The surface covered by this nanobody is mostly helical, with a little strand and loop at its margins, and it mixes hydrophobic patches with charged side chains. It belongs to a bacterial HTH arsR-type domain-containing protein.

Target sequence: MSDNKPTMNCDECPHDNCNRKVAKTEVSDDVLYDLAEVFKVFGDSTRIRIISALMDGEMCVYHLSEKLNMGQSAISHQLRILRSAGLVRPRKEGKESYYSLDDEHVEEIFGAGLAHVLHKGGMLDV

Starting nanobody: QVQLQESGGGLVQAGGSLRLSCAASGTPIIIYNWGWYRQAPGKQREWVAGINVLGSPNYADFVKGRFTISRDNAKNTVFLQMNSLKPEDTAVYYCNRASARNREPTGPWGKGTQVTVSS

Here is the predicted structure of the unmutated complex.
């Protein structure tokens, strides 16, 4: 179906965009695609449980496995996905690999999401 | 703009108790980890206690069993209950947002609140 309206007249626009000053964005569509990919990695209940467990410091695969009651291979698989997305990072100490949240942005995304969920559920007054 | 106001300090005899408050404005406390830090004269500021976004506390060994961190999300306030105070607890106490990875403060500082424990 073709659009038979070759130009939009702002006097006839039903939306509030026509005369509004829009701040220039420095974020390309490629960056927005990457952002969507990051949120897809967040959008898994198992990966959210791992991120939640790391909110109080680093943990090795064994301790994550025990804390979450999951097999170590399943935890390692999820950590590989999280690491690939830049959400966690490893630190080696001898034979052990410890994982932590990659930076403060990961913490902030989790915290804001949790606050939103708690607010919508009536457990947060603000 | 984030502003932090610590209060509740004072002079207390050894064995006594104090409750510190950290009122935050310009930021909701629920979305960050929070920490209490202290700085004695001539010393570096050191981490004392933390509370993560899930409400789970953690403590430095030198205060474990004596201090309790908590928060009230409705009041946008973090607390530190200090019991069994010792002269070596004498310091200015500060709150701040804290990194989950390494407990480093990640926000601006308030003025702190002085705690003085006399023998």
């Amino acid at each position: 179906m073709s659009d038979n309206k070759p130009t939009m007249n702002c006097d006839e626009c039903p939306h509030d965009n026509c005369n509004r000053k829009v701040a220039k964005t420095e974020v390309s569509d490629d960056v927005l695609y990457d952002l969507a990919e990051v949120f897809k990695v967040f959008g898994d209940s198992t990966r959210i449980r791992i991120i939640s467990a790391l909110m109080d410091g680093e943990m090795c695969v064994y301790h994550l496995s025990e804390k979450l009651n999951m097999g170590q291979s399943a935890i390692s698989h999820q950590l590989r996905i999280l690491r690939s997305a830049g959400l966690v990072r490893p630190r080696k100490e001898g034979k052990e690999s410890y994982y932590s949240l990659d930076d403060e942005h990961v913490e902030e995304i989790f915290g804001a999401g949790l606050a939103h969920v708690l607010h919508k559920g009536g457990m947060l007054d603000v | 703009q984030v502003q932090l106001q610590e209060s509740g300090g004072g002079l207390v005899q050894a064995g006594g108790s104090l409750r510190l408050s950290c009122a935050a404005s310009g930021t909701p406390i629920i979305i960050y980890n929070w920490g209490w830090y202290r700085q004695a004269p001539g010393k570096q500021r050191e981490w004392v206690a933390g509370i993560n976004v899930l409400g789970s506390p953690n403590y430095a060994d030198f205060v474990k069993g004596r201090f309790t961190i908590s928060r009230d999300n409705a009041k946008n306030t973090v607390f530190l209950q200090m019991n069994s105070l010792k002269p070596e607890d004498t310091a200015v106490y500060y709150c701040n947002r804290a990194s989950a990875r390494n407990r480093e403060p990640t926000g601006p500082w308030g003025k702190g609140t002085q705690v003085t424990v006399s023998s």

All structures and binding effects described here were computed, and none is an experimental measurement. Residues are numbered sequentially along each chain, not by an antibody scheme, and every change was made in the binder.

## Round 1: N33D and L54Q

Together, N33D in CDR1 and L54Q in CDR2 were computed to be strongly unfavorable. Binder Asn33 had hydrogen-bonded to the backbone of target Met55, and binder Leu54 had rested against target Ser52 and Phe110. The variant could not be placed reliably. Aspartate gives up an amide donor and glutamine brings polarity to a hydrophobic contact, so either could have been responsible.

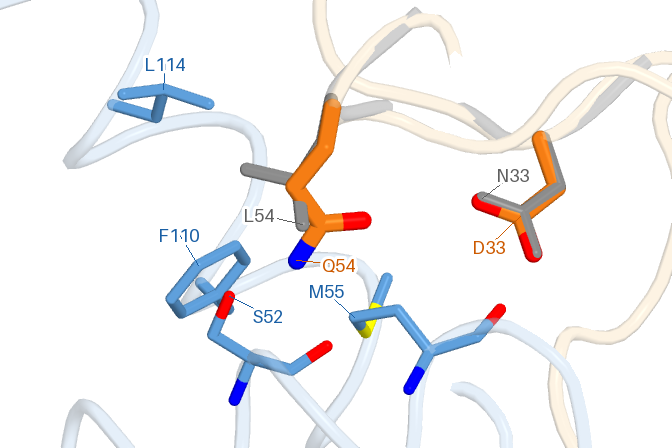
L54Q and N33D laid onto the earlier pose, with old side chains gray, new ones orange and target Ser52, Met55, Phe110 and Leu114 blue. Each close-up shows one of several predicted models, with close polar atoms joined by dashes; only those that persist from model to model count as bonds in the text.

## Round 2: I30F and R101I

The variant with I30F in CDR1 and R101I in CDR3 underperformed the start by a wide margin in silico. Binder Ile30 had touched target Ala115 and Leu124, while binder Arg101 had lain against target Ser100 and Arg89, despite the like charge. Removing that apparent repulsion brought no net benefit, and without a dependable pose the cause remained unclear.

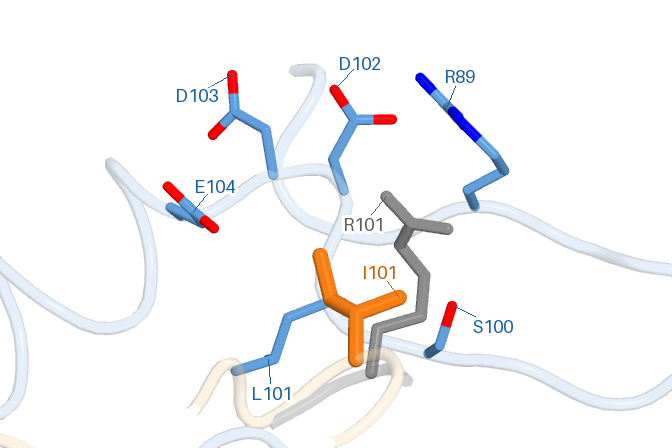
R101I beside target Arg89, Ser100 and Leu101.

## Round 3: T106Y

T106Y in CDR3 produced a large increase in predicted affinity and became the running best. Threonine had contacted target Glu104. Tyrosine kept that contact and added a hydrogen bond to target Glu108, suggesting that a long ring tipped with a donor suits this acidic helix. Binder Asn33 also switched its hydrogen bond from the target's Met55 backbone to Glu107, which binder Ala100 no longer pressed against.

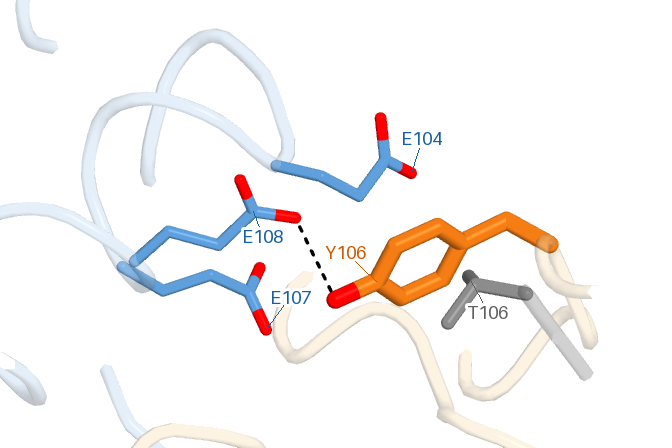
T106Y with target Glu104, Glu107 and Glu108.

## Round 4: I30S and A98G

Combining I30S in CDR1 with A98G in CDR3 was predicted to be very harmful. Binder Ile30 had contacted target Leu124, whereas binder Ala98 had only grazed target Glu107. No trustworthy pose emerged. Lost hydrophobic surface or a more flexible CDR3 might explain the result.

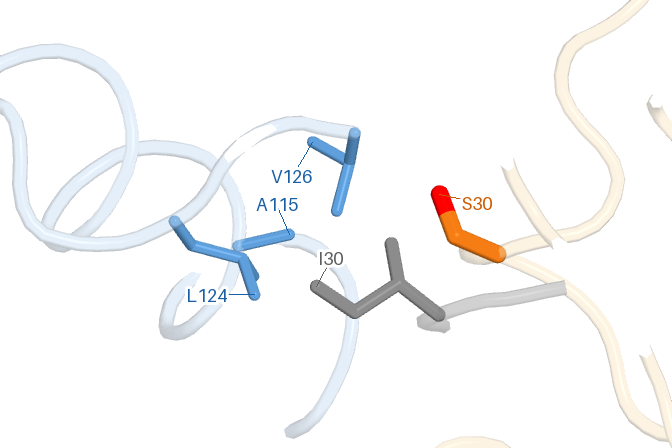
I30S near target Ala115, Leu124 and Val126.

## Round 5: S56R and P57T

S56R and P57T, both in CDR2, were together predicted to stabilize the complex and were carried forward. Binder Ser56 had only brushed target Asp56. Arginine lay along that residue, formed a salt bridge with it and hydrogen-bonded to the backbone of target Ser52. Neither proline nor threonine at binder position 57 made a lasting contact, so arginine was the likelier contributor, though it was not tested alone. Binder Leu54 also reached target Leu114, and binder Ala100 regained contact with target Glu107 while losing its backbone hydrogen bond to target Gly57.

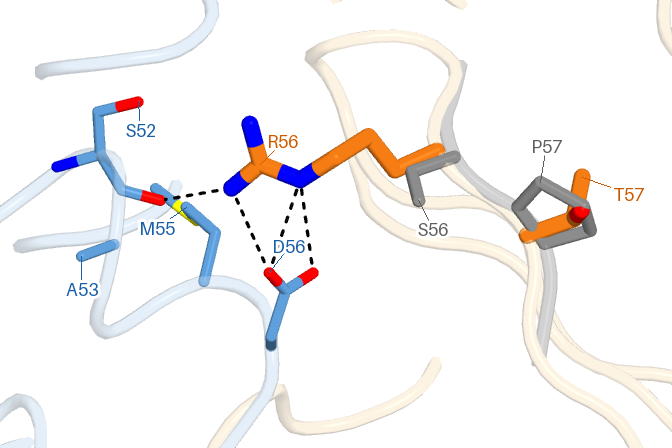
S56R and P57T with target Ser52, Ala53, Met55 and Asp56.

## Round 6: S99F

With S99F in CDR3, predicted affinity decreased sharply. Serine and phenylalanine both lay against target Glu104, so the contacts did not explain the drop. A bulky, nonpolar ring may fit poorly between the loop and the acidic helix.

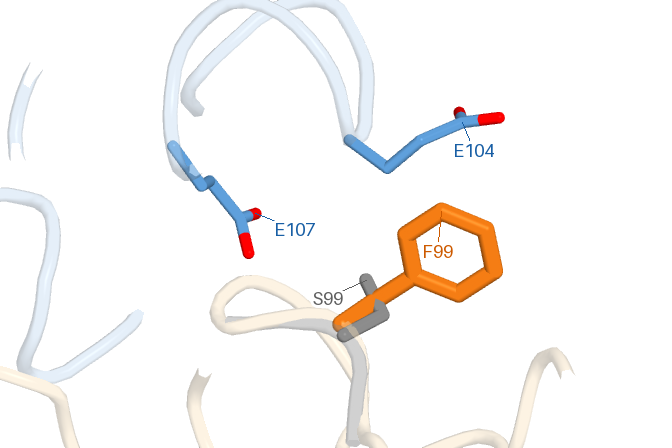
S99F beside target Glu104 and Glu107.

## Round 7: Y32S and S99F

Pairing Y32S in CDR1 with S99F was computed to be highly unfavorable. Binder Ser32 hydrogen-bonded to target Glu108, where tyrosine had simply rested, and binder Phe99 lay against target Glu107 instead of Glu104. Binder Arg97 gained a salt bridge to target Glu108, but binder Arg103 approached the like-charged target Arg89, and binder Leu54, Ala100 and Arg101 lost some packing. Because S99F had been damaging alone, this said little about Y32S.

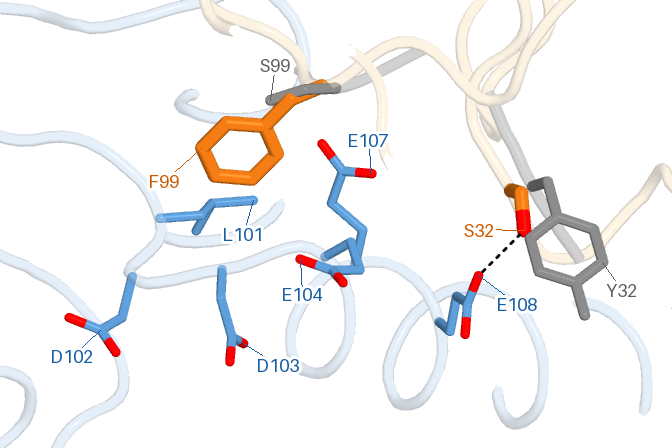
S99F and Y32S with target Glu104, Glu107 and Glu108.

## Round 8: I30E and S99F

I30E with S99F was predicted to destabilize the complex severely. Binder Ile30 had touched target Ala115 and Leu124, and binder Ser99 target Glu104, but the variant had no credible placement. Phenylalanine could have accounted for the loss, leaving the effect of glutamate unresolved.

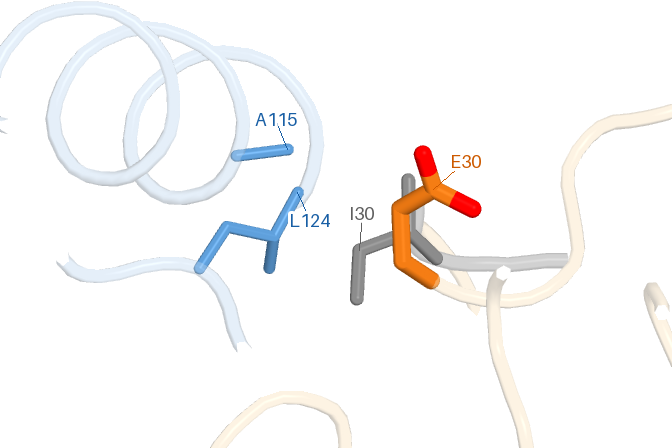
I30E near target Ala115 and Leu124.

## Round 9: S99F and E104R

The CDR3 pair S99F and E104R greatly underperformed the running best in silico. Binder Phe99 stayed against target Glu104, and the binder's own residue 104 made no persistent contact as glutamate or arginine. Binder Asn52 gained a hydrogen bond to the target's Met55 backbone, while binder Ala100 and Arg101 lost packing with target Glu107 and Arg89, respectively. The charge reversal did not offset the phenylalanine.

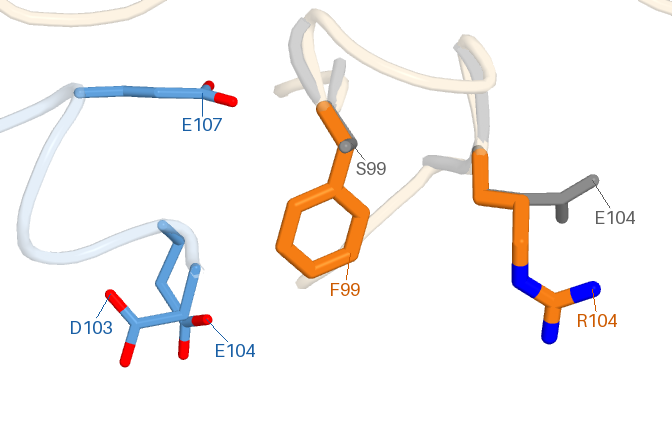
S99F and E104R with target Asp103, Glu104 and Glu107.

## Round 10: N52G and R101K

Predicted affinity fell steeply with N52G in CDR2 and R101K. Binder Asn52 had touched target Met55 and hydrogen-bonded to target Asp56, and glycine did neither. Binder Lys101 still met target Ser100, but kept the like charge near target Arg89 without arginine's packing there. Binder Val53 left target Phe110 and Gly111, and binder Asn33 reverted from target Glu107 to the Met55 backbone. CDR2 may have lost its seating, though the two changes could not be separated.

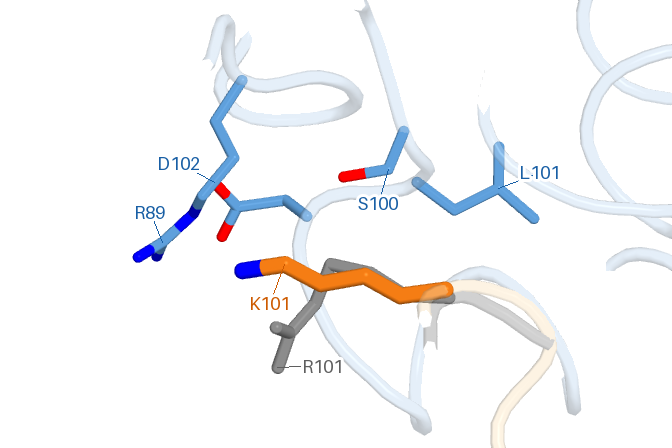
R101K beside target Arg89, Ser100 and Leu101.

## Round 11: S99K and R101W

S99K and R101W together were predicted to be very harmful. Despite its complementary charge, binder Lys99 only skimmed target Glu104 and Glu107, losing serine's closer contact with the former. Binder Trp101 retained target Ser100 but not Arg89, and binder Leu54 parted from target Leu114. The result was consistent with a preference for a small residue at binder position 99, without proving it.

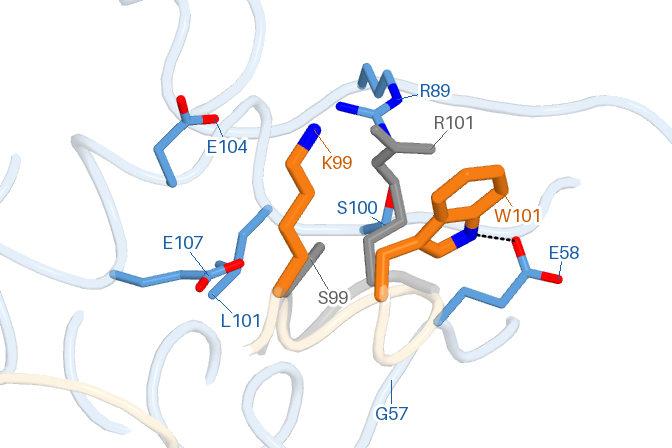
R101W and S99K with target Arg89, Ser100, Glu104 and Glu107.

## Round 12: R56H

R56H was predicted to be harmless, with no clear gain, so the running best kept arginine. Histidine lay against target Asp56 and hydrogen-bonded to it, giving up the salt bridge and the bond to the target's Ser52 backbone. Binder Asn52 gained a hydrogen bond to the target's Met55 backbone, and binder Leu54 lost touch with target Leu114. A donor that reaches the aspartate appeared to be enough, even without a full positive charge.

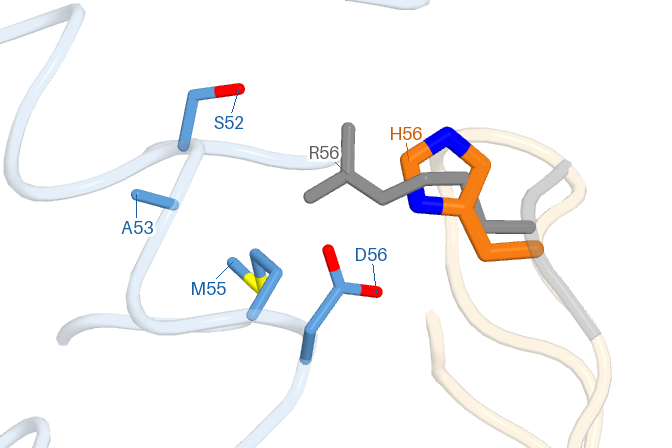
R56H with target Ser52, Met55 and Asp56.

## Round 13: I31R and Y106R

I31R in CDR1 combined with Y106R was computed to be strongly unfavorable. Binder Ile31 had sat against target Gly111 and Ala112, which arginine hardly reached. Binder Arg106 kept contact with target Glu104 and formed salt bridges to Glu107 and Glu108, but binder Asn33 lost its hydrogen bond to target Glu107 and binder Ser99 left target Glu104. The new charge pairs may have displaced useful contacts, or been outweighed by the loss of isoleucine's fit.

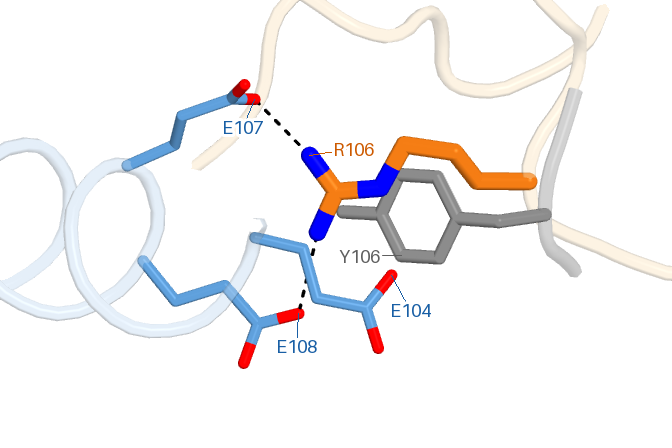
Y106R with target Glu104, Glu107 and Glu108.

## Round 14: I30E

On its own, I30E left predicted affinity essentially unchanged and was not kept. Isoleucine's contacts with target Ala115 and Leu124 gave way to glancing ones with Gly111, Ala115 and His119. Hydrophobic contact at binder position 30 thus seemed dispensable, which shifted suspicion toward the partner changes in rounds 2, 4 and 8.

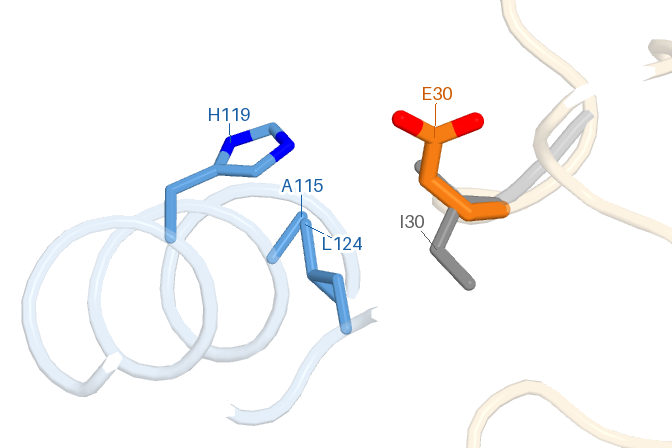
I30E near target Ala115, His119 and Leu124.

## Round 15: I31S and Y106P

I31S with Y106P was predicted to destabilize the complex greatly, and no convincing pose was found. Serine removed the hydrophobic bulk that had covered target Gly111 and Ala112. Proline removed the ring and hydroxyl that had engaged target Glu104 and Glu108, and may also have distorted CDR3.

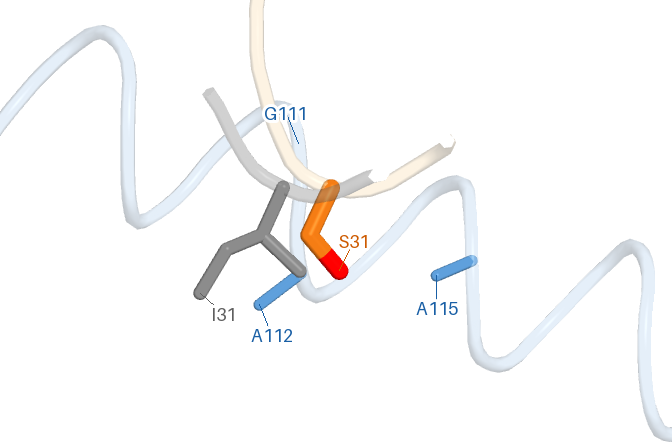
I31S beside target Gly111, Ala112 and Ala115.

## Round 16: I31A and R101V

The I31A and R101V variant underperformed heavily in silico. Binder Ala31 reached target Gly111 but no longer Ala112, and binder Val101 only brushed the target's Arg89 and Ser100 region. Binder Ile30 picked up target Leu118, but binder Val53 left target Gly111, and binder Leu54 left target Met55 and Leu114. Shortening both side chains probably loosened the wider interface.

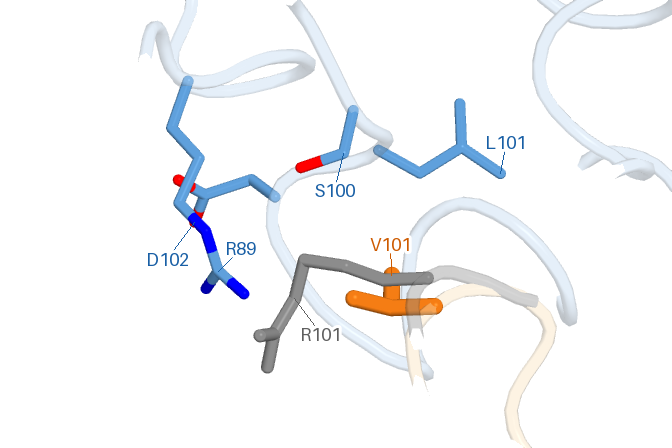
R101V beside target Arg89, Ser100 and Leu101.

## Round 17: Y32S and E104R

Y32S and E104R together were predicted to be helpful, giving a new running best. Binder Ser32 replaced tyrosine's packing against target Glu108 with a hydrogen bond, and binder Tyr106 now lay against that glutamate too, perhaps using the vacated space. Binder Leu54 and Ser99 lost contact with target Leu114 and Glu104, respectively. Binder Arg104 had no stable partner, although its charge may suit the acidic surface from a distance. Neither change was tested alone, but their earlier losses now looked attributable to S99F.

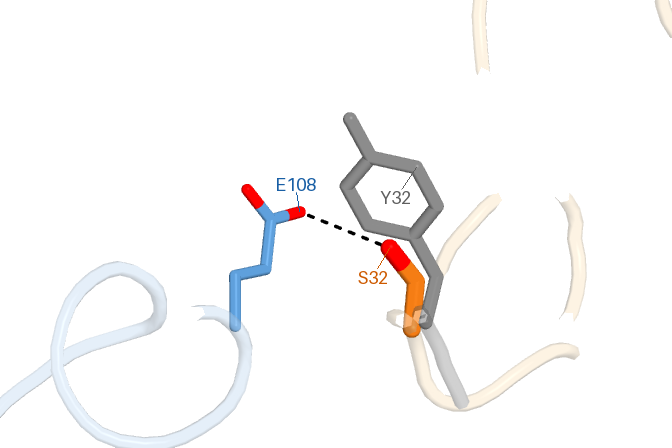
Y32S with target Glu108.

## Round 18: I30E and S99F

On the updated running best, I30E with S99F caused a large decrease in predicted affinity. Binder Glu30 only grazed target Gly111 and Ala115, where isoleucine had rested on Ala115. Binder Ser99 had lightly touched target Glu107, whereas phenylalanine lay against target Asp56, and binder Ala100 lost its packing with target Glu107. Given rounds 6 and 14, S99F was the probable cause.

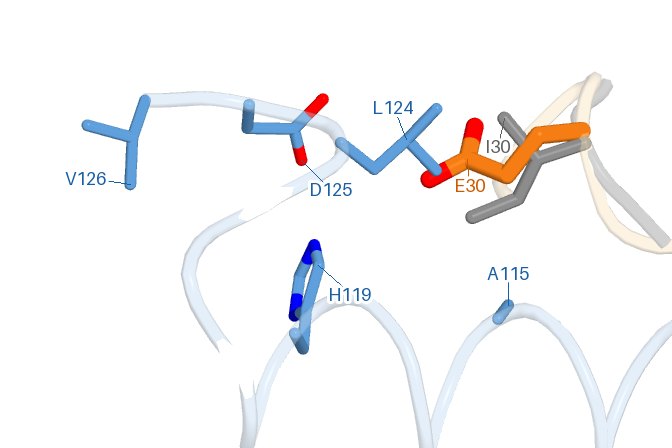
I30E near target Ala115, His119 and Leu124.

## The resulting design

The best design came from round 17 and carried Y32S, S56R, P57T, E104R and T106Y. It far outperformed the start in silico, and its interface was modelled with confidence.

Final nanobody: QVQLQESGGGLVQAGGSLRLSCAASGTPIIISNWGWYRQAPGKQREWVAGINVLGRTNYADFVKGRFTISRDNAKNTVFLQMNSLKPEDTAVYYCNRASARNRRPYGPWGKGTQVTVSS

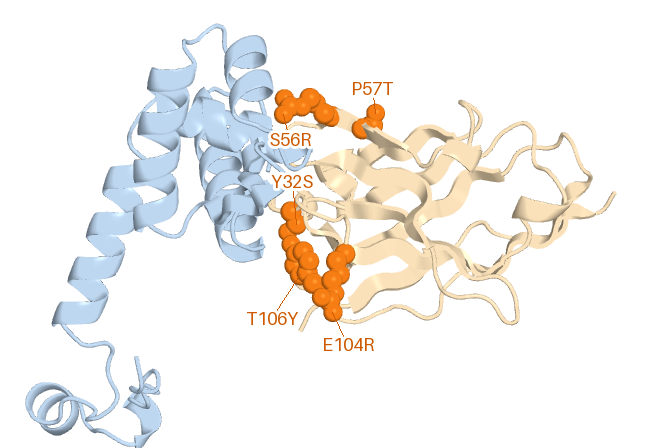
The final complex, with the target pale blue, the binder pale orange and side chains that differ from the start as orange spheres.

## What this target wants

The predictions favored hydrogen-bond donors along the target's acidic helix. Binder Tyr106, spanning target Glu104 and Glu108, had the clearest support, with binder Ser32 also bonding to Glu108, and binder Asn33 and the Ala100 backbone to Glu107. Target Asp56 was served by binder Asn52 and by arginine or histidine at binder position 56.

The favored designs also kept aliphatic side chains on the nonpolar patches: binder Val53 and Leu54 against target Met55 and Phe110, and binder Ile31 over target Gly111 and Ala112. They retained binder Arg101 against target Arg89 and Ser100, despite the like charge. Support for these residues was indirect, since Val53 was never varied and the others were replaced only alongside a second change. Binder position 30 tolerated glutamate.

Above all, the predictions favored keeping binder Ser99 and avoiding phenylalanine there. They also argued against trimming the side chains that seat CDR1 and CDR2, and against adding salt bridges at the expense of existing close contacts.